Tuning a minibinder against a lipocalin-like protein

The target is a lipocalin-like domain-containing protein from Alphaproteobacteria: MTGTSAFSRDSDLTGLWSGEYWYGAGAPVPFSAHIVDNLGTITGTTLEPNTFAHPGLIELSADISGTRGELSVRFNKLYHPAPGVHRDPIVYSGTVDSQFTMIDGDWRFQNGFSGRFVLVRVSRGAAAVEDKSAVVLETRY

The starting design is a 94-residue minibinder: EINITYEEILELLEEVKSELIELAKEHPEDDPQPMYVEKDNFYVVFVVLRYEGGIWVSAYVIPAEVAEAEEYDYDELIDAPGLIPIPIKVKLKE

The site consists mostly of target loops, including N50 to G56 and P83 to D88, with V29, F109 and F113 supplied by strands. The binder meets it mainly through its second and third strands, its third helix and a long loop near its C terminus. All structures and binding outcomes here are a computer model's predictions, not measurements. Each variant is built on the best design so far, the incumbent, and compared with it.

What does G82E do in the binder's long loop? Predicted binding is stronger, and this variant becomes the incumbent. The glycine's backbone hydrogen bonds to target D88 and N111. Glutamate keeps the bond to D88 and rests against N111, so the gain may come from having a side chain to lay along this polar patch.

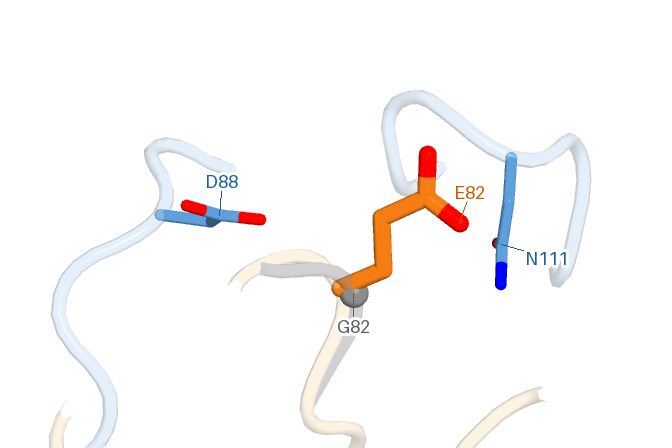
G82E is shown near target D88 and N111, with the old side chain in gray, the new one in orange and target residues in blue. In every panel, a dashed line is a polar contact in that particular model; the discussion ignores those that don't recur across predictions.

How do the loop substitutions D30K and P85V fare together? They score far below the incumbent. Binder D30 had hydrogen bonded to target H54, while P85 nestled among target F52, H86 and F109. The model cannot place the variant reliably, so its contacts are unknown, and the charge reversal cannot be separated from the loss of proline.

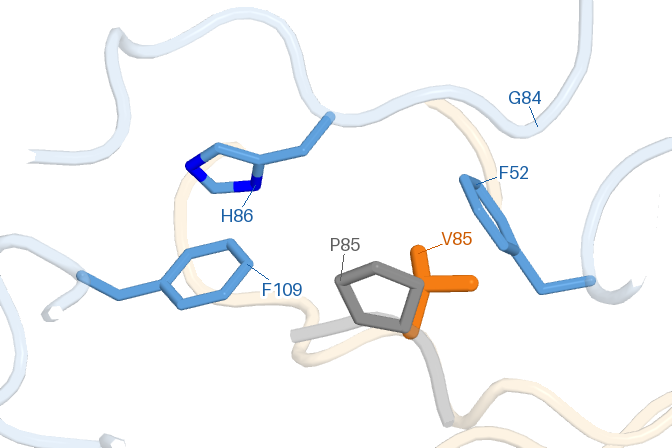
P85V is shown with target F52, G84, H86 and F109.

What about I78V in the third helix, with L83I in the long loop? Predicted binding is much weaker. The smaller valine still touches target G84, but position 83 loses its faint contact with target H86 and F109. Binder Y74 also loses its hydrogen bond to the G84 backbone, suggesting that one or both substitutions disturb how the helix sits.

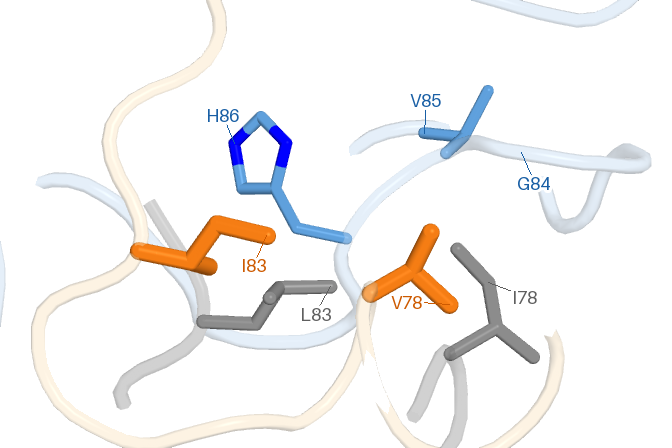
I78V and L83I appear beside target G84, V85 and H86.

What happens with I84L and I86V, further along the loop? The variant scores below the incumbent. L84 keeps target F109 and F113 and adds W107, but V86 only grazes target Y23, T51 and F52, where isoleucine sat against Y23. Binder Y60 also loses its hydrogen bond to the F52 backbone. Looser packing at Y23 may be the cost, though neither substitution is tested alone.

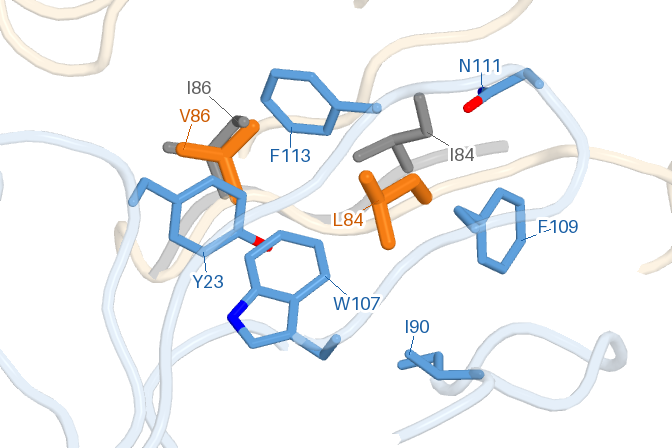
I84L and I86V are shown among target Y23, W107, F109 and F113.

How does Y60W play out on the third strand? Predicted binding is far weaker. Tyrosine hydrogen bonds to the backbone of target F52 and G84, bridging two loops, whereas tryptophan merely leans on G84. The bonds from binder Y74 to target G84 and from binder E82 to target D88 disappear too. The larger ring, lacking a hydroxyl, probably cannot reproduce that bridge.

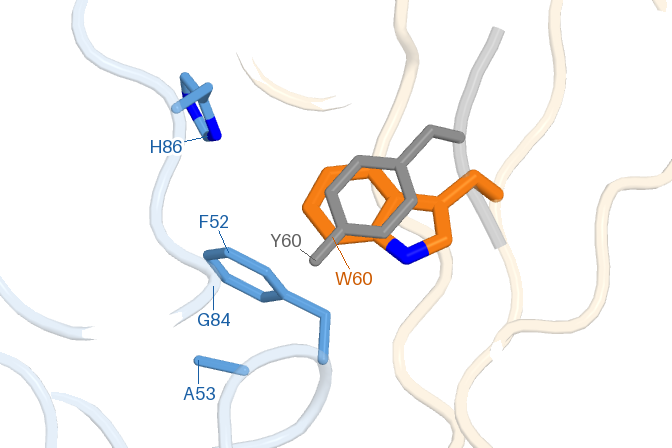
Y60W is shown with target F52, A53, G84 and H86.

What comes of pairing D79E in the third helix with E82L in the loop? The pair scores far below the incumbent. Binder D79's salt bridge to target R87 gives way to glancing contact with G84 and V85, and L82 holds neither target D88 nor N111. Binder Y74 and I78 let go of G84, while binder L13, K17 and L92 meet target Y141, outside the site. This suggests a shifted pose once the polar anchors are lost.

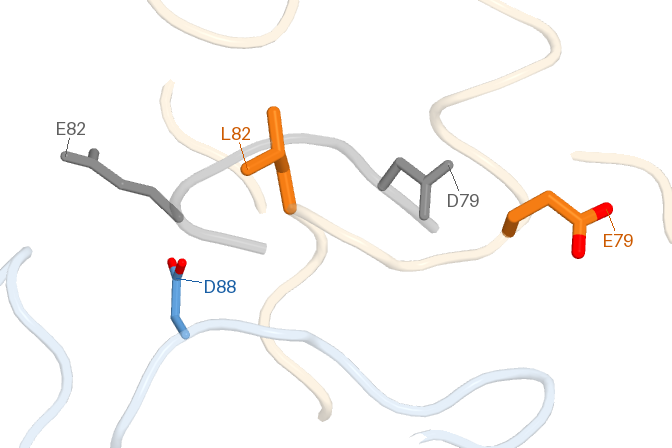
D79E and E82L are shown with target D88, the old binder laid onto the new pose.

Where do the strand substitutions L49F and P63K leave the design? Predicted binding is weaker. Phenylalanine lies against target H54 and P55 as leucine did, and lysine, like proline, only skims target N111. These unchanged contacts do not explain the drop.

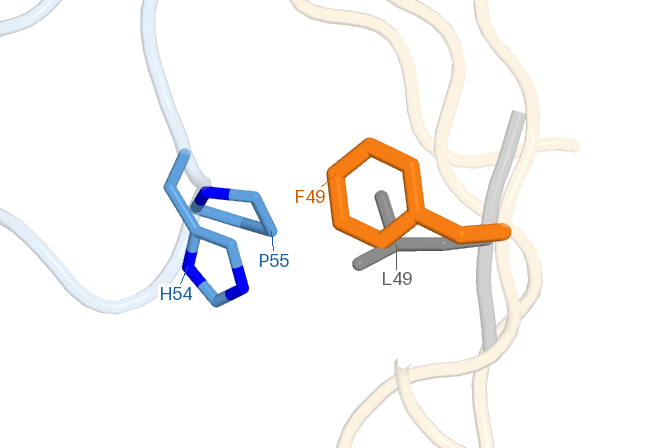
L49F appears next to target H54 and P55.

And E82N, back in the long loop? It scores below the incumbent, so glutamate stays. Asparagine preserves the backbone hydrogen bond to target D88 but no longer rests on N111. Either that lost contact or the missing negative charge could be responsible.

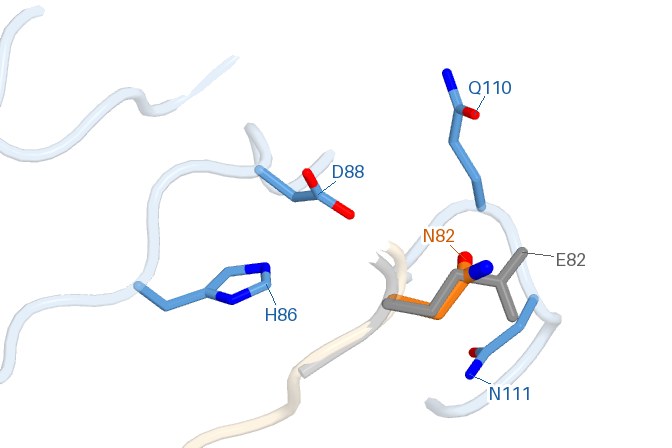
E82N is shown with target H86, D88, Q110 and N111.

What does K89L do toward the end of that loop? Predicted binding is stronger, and the substitution joins G82E in the incumbent. Leucine gives up lysine's hydrogen bond to the target N50 backbone, yet keeps the packing against N50, T51 and P55 and the backbone pairing with T51. A nonpolar side chain may suit this spot because it avoids the cost of partly burying a charge. The gain comes even though binder Y60 loses its bond to target F52.

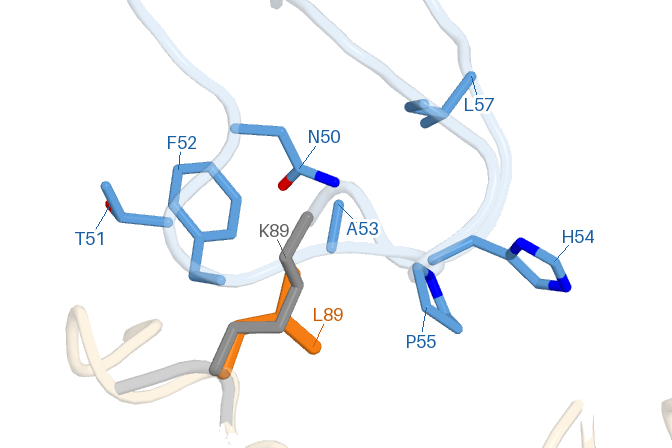
K89L is shown along target N50 to P55, with L57.

How does the loop substitution D30E fare? It scores far below the incumbent. Aspartate's hydrogen bond to target H54 is gone, and glutamate finds no lasting partner. Binder L49 also slips off H54, and binder Y74 loses its bond to target G84. Since the charge is unchanged, side-chain length is the likely issue.

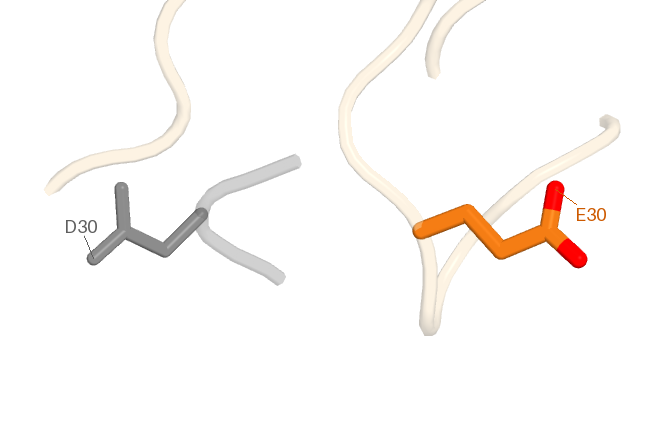
D30E is shown with the old binder laid onto the new pose and no target residue near enough to draw.

What if the third helix takes I78F and D79T? Predicted binding is about the same, and the incumbent stays. Phenylalanine extends the contact with target G84 to V85, while threonine packs against target R87 in place of a backbone hydrogen bond. Binder Y60 regains its bond to target F52. Gains and losses may simply cancel.

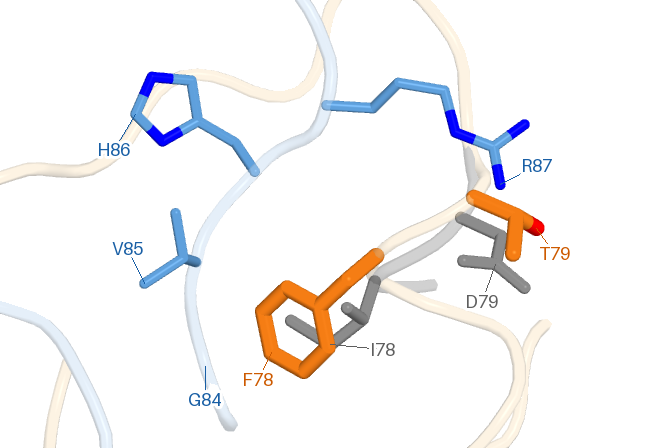
I78F and D79T appear beside target G84, V85, H86 and R87.

What is the effect of P85A in the long loop? Predicted binding is much weaker. Proline had fitted against the rings of target F52, H86 and F109, and with alanine the model settles on no trustworthy arrangement. Proline probably supplies both a packing surface and a backbone constraint that shapes the loop, which would also fit the earlier result involving P85V.

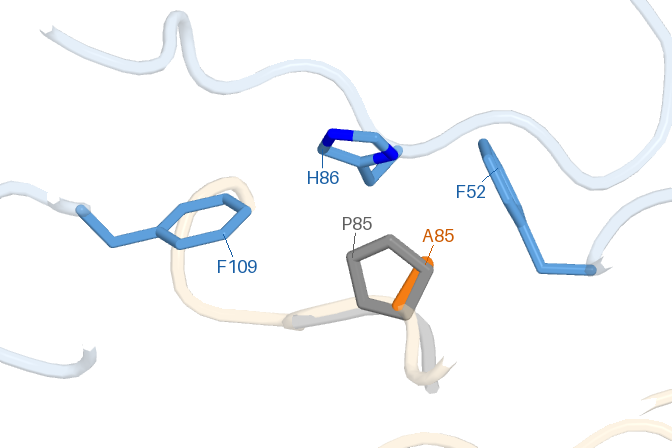
P85A is shown with target F52, H86 and F109, the variant laid onto the earlier design's pose.

How does L49I compare on the second strand? It scores level with the incumbent and is not kept. Isoleucine covers target H54 and P55 as leucine does, and binder Y60's bond to target F52 returns. Either aliphatic shape appears to fit.

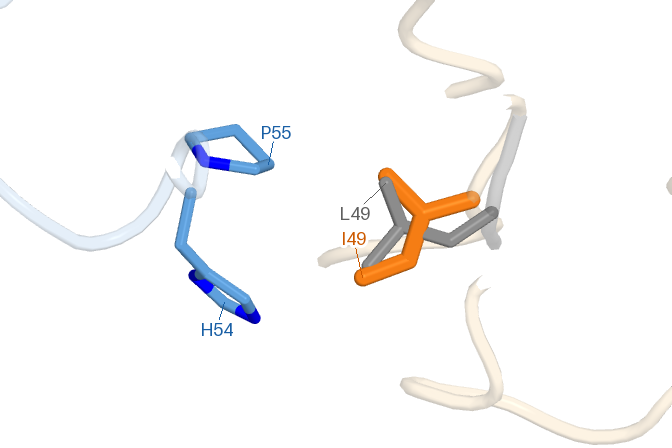
L49I is shown against target H54 and P55.

And L49F on its own? Predicted binding is weaker, as it was alongside P63K. The partners remain target H54 and P55, so the contacts offer no explanation. Given that isoleucine is tolerated, the aromatic ring may be too bulky here.

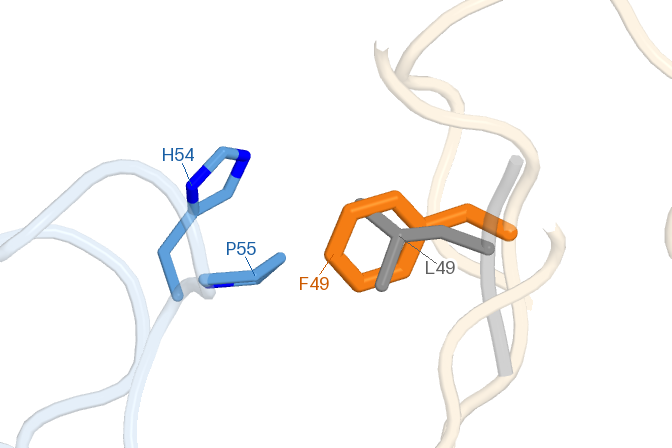
L49F is shown against target H54 and P55.

What follows from V61L on the third strand with V90R in the long loop? The variant scores above the incumbent, and both substitutions are carried forward. Neither valine had a stable target contact. L61 now reaches target F113, while R90 still has no regular partner. Binder Y60 recovers its bond to the target F52 backbone, and binder L89 gains contact with F52. Added hydrophobic packing is a plausible cause, but the credit cannot be divided between the substitutions.

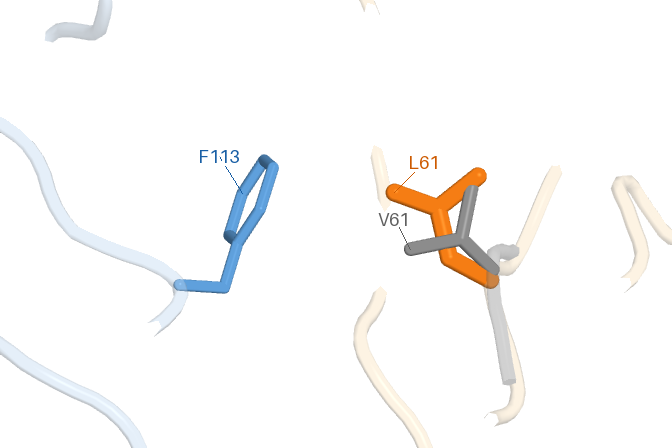
V61L appears beside target F113.

What does E82D change in the loop? Predicted binding is essentially unchanged, and glutamate is retained. The E82 backbone hydrogen bonds to target D88 and N111 in this incumbent. Aspartate keeps only the D88 bond and brings its negative charge close to that of D88. The contacts do not explain why this is tolerated.

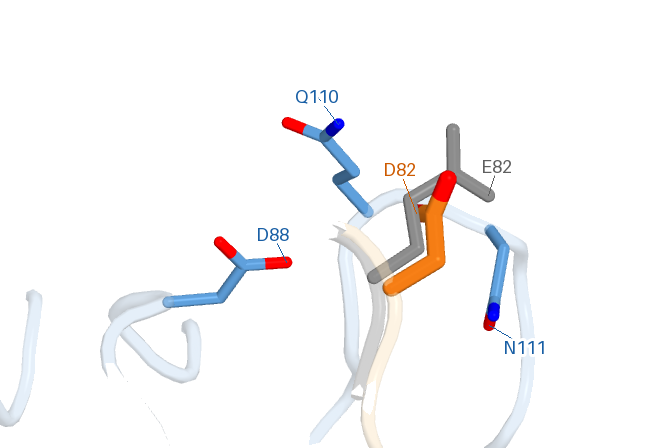
E82D is shown with target D88, Q110 and N111.

The best design overall carries V61L, G82E, K89L and V90R, and its predicted binding is far stronger than the starting design's, with a confidently modelled interface: EINITYEEILELLEEVKSELIELAKEHPEDDPQPMYVEKDNFYVVFVVLRYEGGIWVSAYLIPAEVAEAEEYDYDELIDAPELIPIPILRKLKE

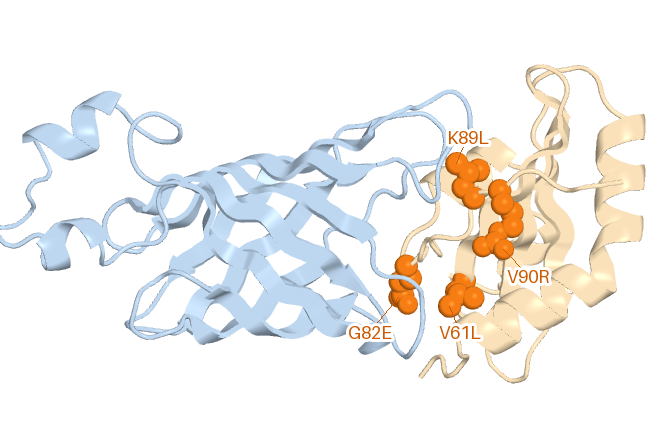
The whole final complex is shown with the target in pale blue, the binder in pale orange and the side chains that differ from the start as orange spheres.

For this target, the predictions favor a hydrophobic binder loop laid across its aromatic residues. Binder I84, P85 and I86 cover target Y23, F52, H86, F109 and F113, with the clearest evidence for proline at 85. Binder residues 88 and 89 pair with the target T51 backbone, and leucine is preferred to lysine at 89. Binder L61 adds contact with F113, although its benefit is seen only together with R90. At binder position 49, leucine or isoleucine suits target H54 and P55.

Around that core, the predictions favor precise polar contacts: binder D30 to target H54, and binder Y60 and Y74 to the target G84 backbone. An acidic residue does best at binder position 82, while the helix accepts I78F with D79T. The substitutions to avoid are a longer acid at 30, phenylalanine at 49, tryptophan at 60, asparagine at 82 and replacement of P85. Even the conservative pairs I78V with L83I and I84L with I86V weaken predicted binding, so side-chain shape seems to matter here as well as chemical class.